Substitutions in a nanobody designed against an SRPBCC protein

The target is an SRPBCC domain-containing protein from Bacillales, possibly a single domain of it.

Target sequence: MLVPDIKHHVTLHAPIQQVWETVATSAGLVSWLMPNTFVQELGARFTMQSSPRGNWDGTIECEVVKLEAPNLLAFTWEGGGLTNLLVTIELTEQDGKTDVSLVHSGWTESTKAIRDMLDHGWVHHCFPRLAAQVEAS

Starting nanobody, numbered sequentially along the chain: QVQLQESGGGLVQPGGSLRLSCAASGSISSDYFMGWYRQAPGKQREPVAISFPDGGTTYAEPVKGRFTISRDNAQNKVYLQMNSLKPEDTAVYYCWLLELDKWSLSWGQGTQVTVSS

The predicted pose of the binder on its target:
Amino acid sequence: MLVPDIKHHVTLHAPIQQVWETVATSAGLVSWLMPNTFVQELGARFTMQSSPRGNWDGTIECEVVKLEAPNLLAFTWEGGGLTNLLVTIELTEQDGKTDVSLVHSGWTESTKAIRDMLDHGWVHHCFPRLAAQVEAS
Amino acid sequence: QVQLQESGGGLVQPGGSLRLSCAASGSISSDYFMGWYRQAPGKQREPVAISFPDGGTTYAEPVKGRFTISRDNAQNKVYLQMNSLKPEDTAVYYCWLLELDKWSLSWGQGTQVTVSS
Repeated sequence: MLVPDIKHHVTLHAPIQQVWETVATSAGLVSWLMPNTFVQELGARFTMQSSPRGNWDGTIECEVVKLEAPNLLAFTWEGGGLTNLLVTIELTEQDGKTDVSLVHSGWTESTKAIRDMLDHGWVHHCFPRLAAQVEAS
Repeated sequence: QVQLQESGGGLVQPGGSLRLSCAASGSISSDYFMGWYRQAPGKQREPVAISFPDGGTTYAEPVKGRFTISRDNAQNKVYLQMNSLKPEDTAVYYCWLLELDKWSLSWGQGTQVTVSS
């Protein structure tokens, strides 16, 4: 049985270039997602740092696999027992507002508990921080 | 709130070394990341090094093996030892601190590093 992707859609009251700078730069990402060494370059490898857990040091290894500024960023996600995961962020603009689509894919039955924990983190921590960051006048 | 003050920047020849310091003051929560970003003229601010609350570290690829971040938790200071400096390292270096309990991100005002013959 397939385990569904994490999927979220949010409309942010900010222009697409401002949202893009927040979702697709290292300084932007640290403000809402995680400390990181992100580089906005197709094929670049970078890390994100979460809290350590058990024997895992909290490091998430990533690679940029899609990049079409200001509309599309996708990067891989590996660490903490997780492999073959992908985060895809798509932005579209409508009348000065930005629609954000996030898909975090690649989950299996063995990783479902972690999927559900990360889904909660996206909804209750990350997206509220992202909205606050870009919608602060 | 948290205030950050960098020091130690300057002019150095290629191949030289510098040590940057950053002191955090104010009301600081118990768990926080500290680290360094840099920004060259006309470029985006880019990561350099991260010091974790538990003592771990990570580095951006261009500086691995040449730069070392270290931390004094008793004084709430972070240091960046920069060896084998290259002209490409020329930038304003910014200290940052992220408090985990409230996700509060603070930036210093920056210190200039210029690597030139």

All structures and outcomes here come from a prediction model rather than measurement, and real binding may differ.

Trial 1 makes the substitution I50A in CDR2 of the starting nanobody, where I50 packs against target P35 and N36. Predicted affinity decreases sharply, and the starting design remains the parent. The model cannot place the variant on the target with confidence. Alanine keeps only a methyl group, so the likely cost is the loss of nonpolar bulk against this target loop.

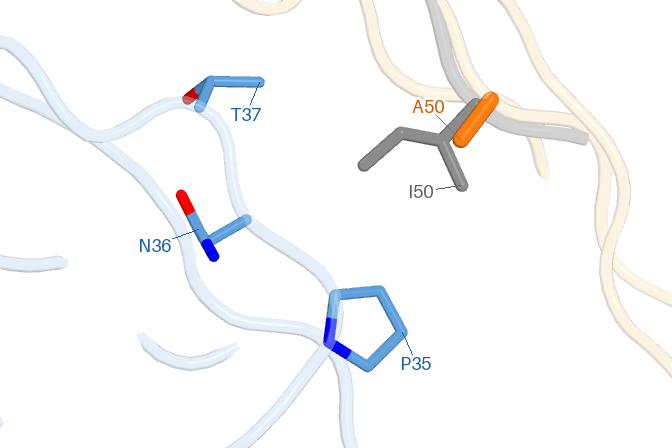
I50A near target P35, N36 and T37, with the variant laid onto the parent's pose, the old side chain in gray, the new in orange and target residues in blue. Each close-up shows one of several predicted models, with close polar atoms joined by dashes; only those that persist from model to model count as bonds in the text.

Trial 2 tests F52I, also in CDR2, where the phenylalanine rests on target Q49. The substitution is predicted to be advantageous, and the variant becomes the parent. I52 keeps the contact with Q49 and also reaches target P52. An aromatic ring seems unnecessary here, and a smaller side chain may be easier to accommodate.

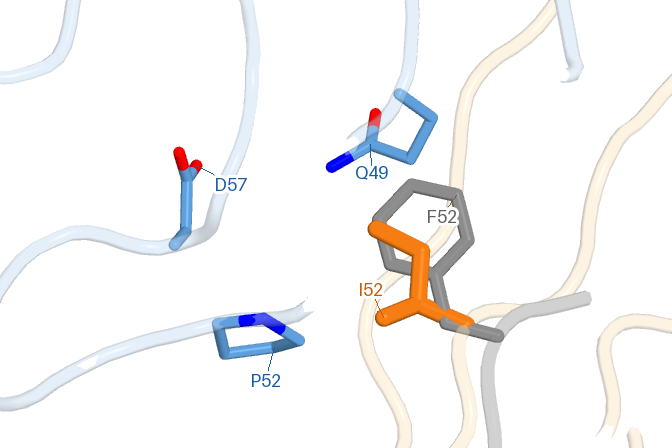
F52I with target Q49, P52 and D57.

In trial 3, L98V shortens a CDR3 residue that lies against target P35. The variant comes out far behind in the prediction, so L98 stays. No reliable binding pose emerges. Valine is also hydrophobic, but it branches closer to the backbone and may be unable to reproduce leucine's fit against the proline ring.

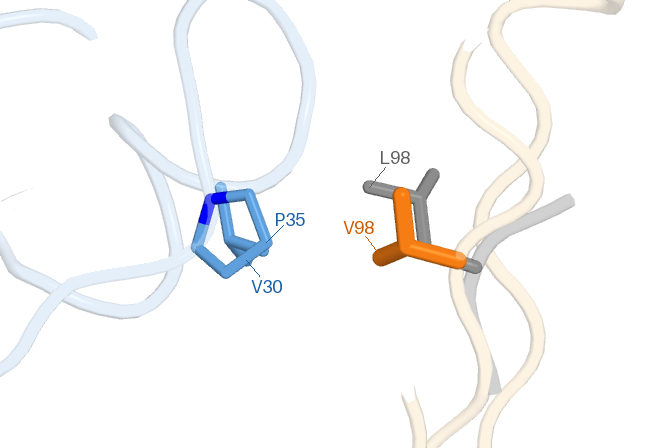
L98V with target V30 and P35.

Trial 4 introduces F33K in CDR1, replacing a ring that packs against target P35 and Q49. This is expected to hurt binding, and the parent is unchanged. K33 still contacts P35 and donates a hydrogen bond to the backbone of Q49, but neither it nor binder I52 now packs against Q49. The hydrogen bond apparently does not make up for the broad face of the ring.

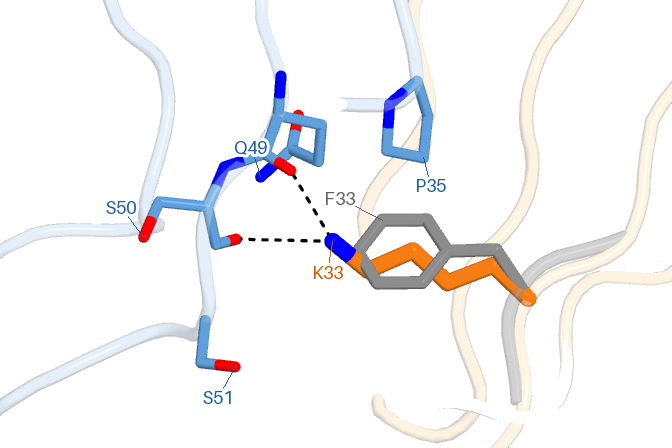
F33K with target P35, Q49, S50 and S51.

Trial 5 is W103Y in CDR3. The tryptophan hydrogen bonds to the backbone of target V30 and S31 and packs against L33, M34, P35 and R129. Predicted affinity increases, and Y103 joins I52 in the new parent. The tyrosine hydrogen bonds to the backbone of V30 and M34 and packs against V30, S31, W32 and R129. Elsewhere, binder Y37 gains contact with target V30, while binder I52 loses target P52. A narrower ring tipped with a hydroxyl probably suits this helix end, where backbone groups are available for hydrogen bonding.

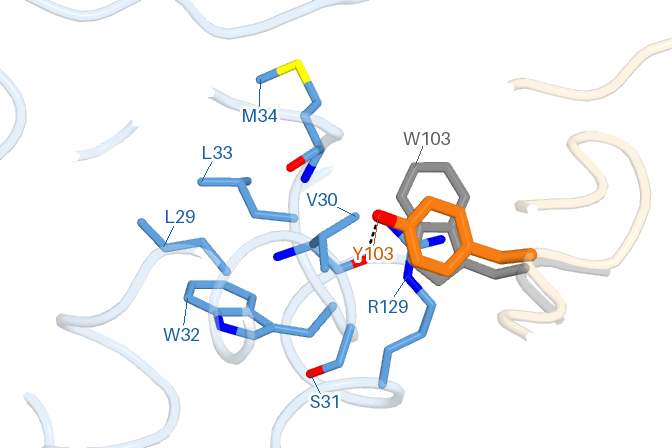
W103Y with target L29 through M34 and R129.

Trial 6 places a charge in CDR3 with L105R, where the leucine contacts target V30 and S31. The change is predicted to be severely damaging and is dropped. The modelled complex has no dependable pose. A long, charged side chain is plausibly a poor replacement for a compact nonpolar one beside a valine.

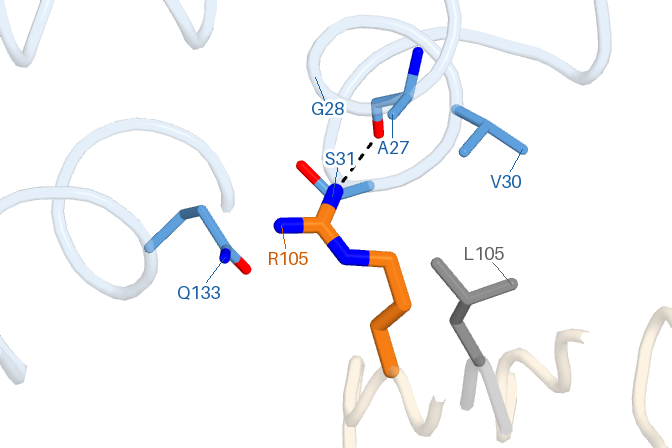
L105R with target A27, G28, V30, S31 and Q133.

Trial 7 tests Y103E. In the parent, this tyrosine hydrogen bonds to the target backbone at V30 and M34 and lies against V30, S31, W32 and R129. The variant falls far behind in the prediction, and Y103 is kept. E103 touches R129 and forms a salt bridge with it, but the backbone hydrogen bonds and the other packing disappear. Pairing charges at an exposed arginine seems to be worth much less than seating a ring against the helix.

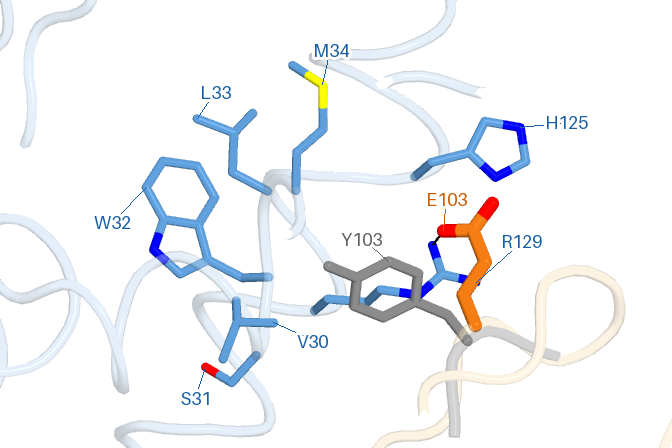
Y103E with target V30 through M34, H125 and R129.

In trial 8, L98M puts a longer, unbranched side chain in place of the CDR3 leucine on target P35. Predicted affinity decreases greatly, so the parent stands. M98 touches both P35 and V30, but binder Y37 and Y103 lose their packing on V30, and Y103 also loses its hydrogen bond there. Methionine may intrude on space its neighbors need. Taken with the valine result, this suggests that position 98 depends on leucine's particular shape.

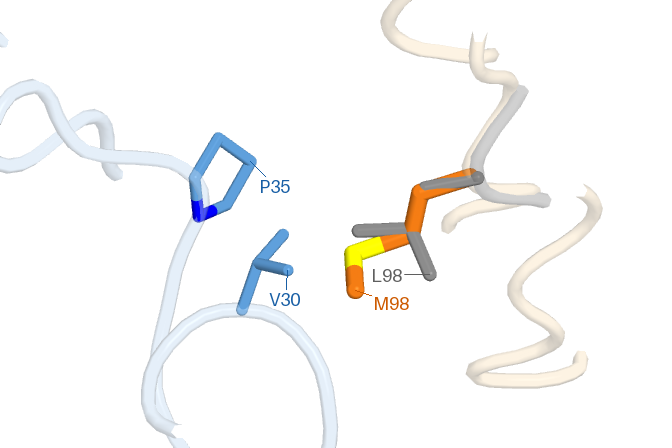
L98M with target V30 and P35.

Trial 9 makes W96M, changing another CDR3 residue that packs against target P35. It is expected to hurt considerably and is not carried forward. M96 leaves P35 and only grazes V30, and binder Y37 loses its V30 contact. Binder I52 regains target P52 and binder Y103 adds a hydrogen bond to the backbone of target L33, but these do not compensate. Aromatic rings often pack well against proline, and a thin methionine probably cannot replace that surface.

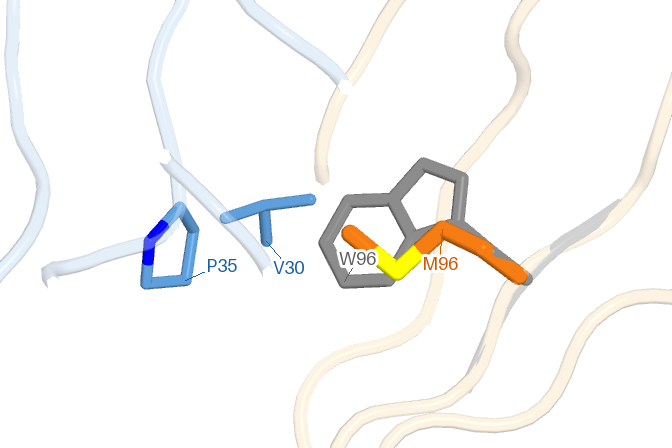
W96M with target V30 and P35.

Trial 10 is Y103M, exchanging the tyrosine that contacts target V30, S31, W32, M34 and R129 for a flexible nonpolar residue. The prediction puts this variant well behind, leaving the parent as it is. M103 retains only packing against R129, although binder Q44 gains a hydrogen bond to target E21. Methionine and glutamate both lose the backbone hydrogen bonds that tryptophan and tyrosine make, which suggests that the site prefers a ring bearing a hydrogen bond donor.

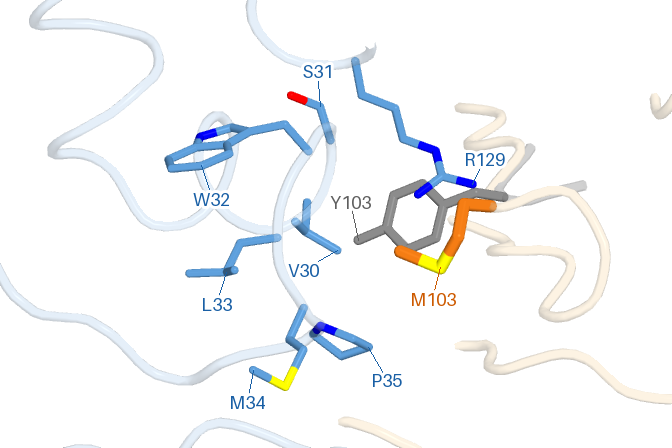
Y103M with target V30 through P35 and R129.

Trial 11 returns to CDR2 with I52N, where the isoleucine now packs only against target Q49. The substitution is expected to help, and N52 is carried into the new parent. The asparagine makes only faint contact with Q49, so the contacts do not explain the gain. Possibly a small polar residue is more comfortable than a hydrophobic one at this edge of the interface.

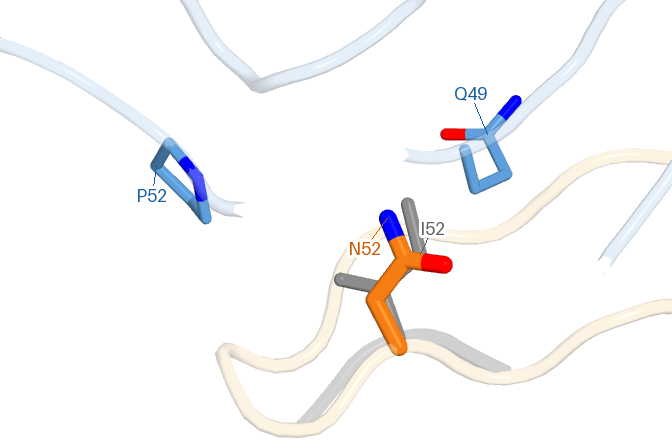
I52N with target Q49 and P52.

In trial 12, D54G removes a CDR2 side chain that just brushes target P52. Predicted affinity is essentially unchanged, and the parent keeps D54. The glycine has no consistent contact with the target, so the aspartate probably contributes little to the interface.

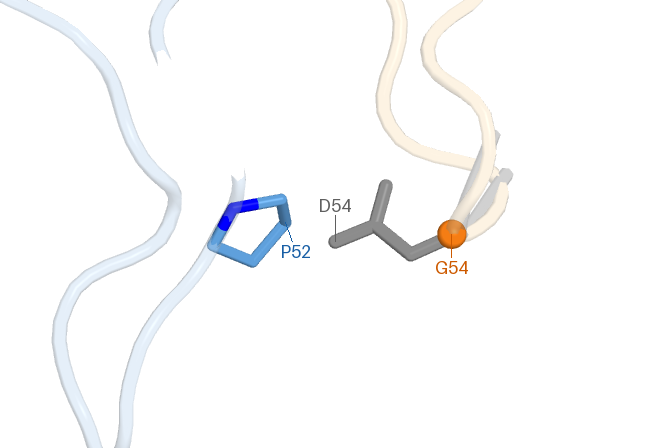
D54G with target P52.

Trial 13 tests Y59F in CDR2, where the tyrosine has only marginal contact with target T37. The substitution is predicted to be tolerated, with no clear gain, and is not adopted. F59 is similarly peripheral, suggesting that the hydroxyl has no important role in binding.

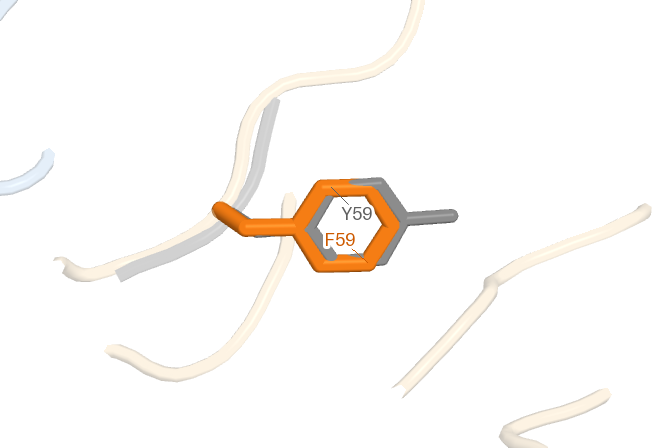
Y59F, with no target residue near enough to be drawn.

Trial 14 enlarges the CDR3 leucine on target V30 and S31 with L105F. Predicted affinity decreases steeply, and L105 remains. F105 contacts the same residues, but binder Y103 loses its packing on both and its hydrogen bond to V30. Y103 instead touches target H125 and hydrogen bonds through its own backbone to R129, while binder W96 picks up V30. The ring appears to push Y103 out of place. Arginine and phenylalanine are both larger than leucine, so limited room could account for both results.

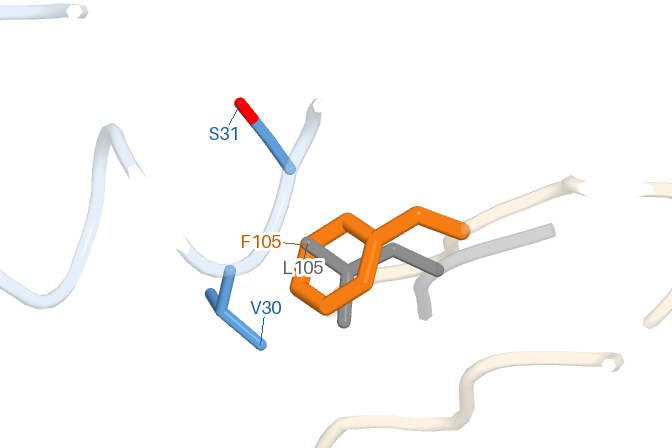
L105F with target V30 and S31.

Trial 15 makes F33I at the CDR1 phenylalanine that lies against target P35 and Q49. The change is predicted to be damaging, and the parent is retained. I33 scarcely reaches P35, and binder T58 loses a hydrogen bond to target Q49, although binder N52 now packs on Q49 and binder W96 on V30. Neither lysine nor isoleucine packs against both P35 and Q49, which points to the ring's size and flatness as the useful features.

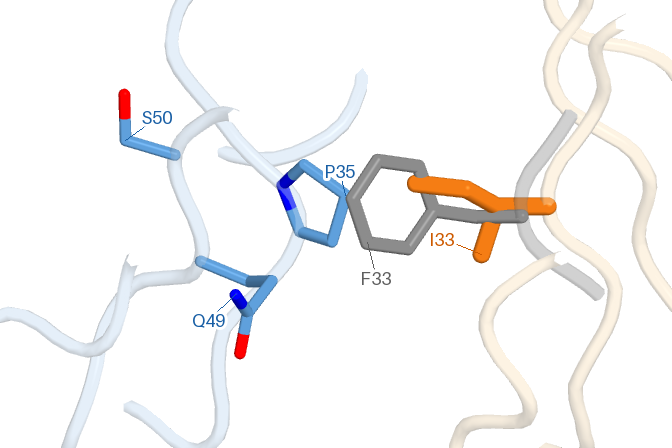
F33I with target P35, Q49 and S50.

The best design overall is the parent from trial 11, carrying F52N and W103Y relative to the start. It comes out far ahead of the starting nanobody in the prediction, and its interface is modelled with confidence.

Final sequence: QVQLQESGGGLVQPGGSLRLSCAASGSISSDYFMGWYRQAPGKQREPVAISNPDGGTTYAEPVKGRFTISRDNAQNKVYLQMNSLKPEDTAVYYCWLLELDKYSLSWGQGTQVTVSS

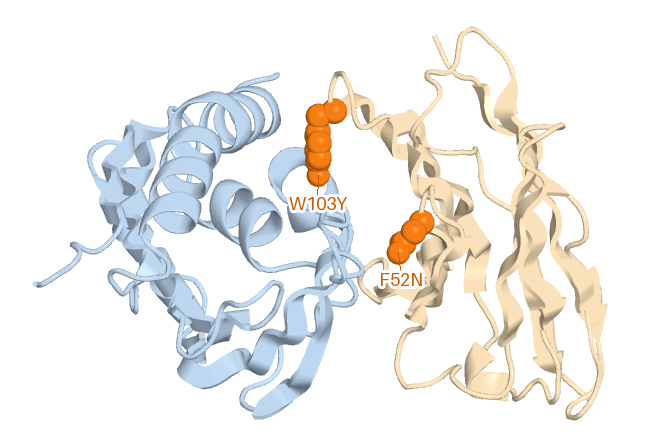
The whole final complex, with the target in pale blue, the binder in pale orange and the changed side chains N52 and Y103 as orange spheres.

The predictions favor a binder that surrounds target P35 with closely fitted side chains: aromatic rings at binder positions 33 and 96, isoleucine at 50 and leucine at 98. Against the target stretch from V30 to M34, they favor tyrosine at binder position 103, combining ring packing with hydrogen bonds to the backbone, and leucine beside it at 105. Binder framework residues Y37, R45, P47 and W107 cover target S26 and A27, and binder T58 hydrogen bonds to target Q49, though none of these was varied. At the binder's periphery, asparagine is the best residue tried at 52, while the changes at 54 and 59 matter little.

The predictions argue against trimming the side chains around target P35, swapping leucine for methionine at binder position 98, adding bulk at 105, or giving up the ring at 33 or 103 for a new hydrogen bond or salt bridge.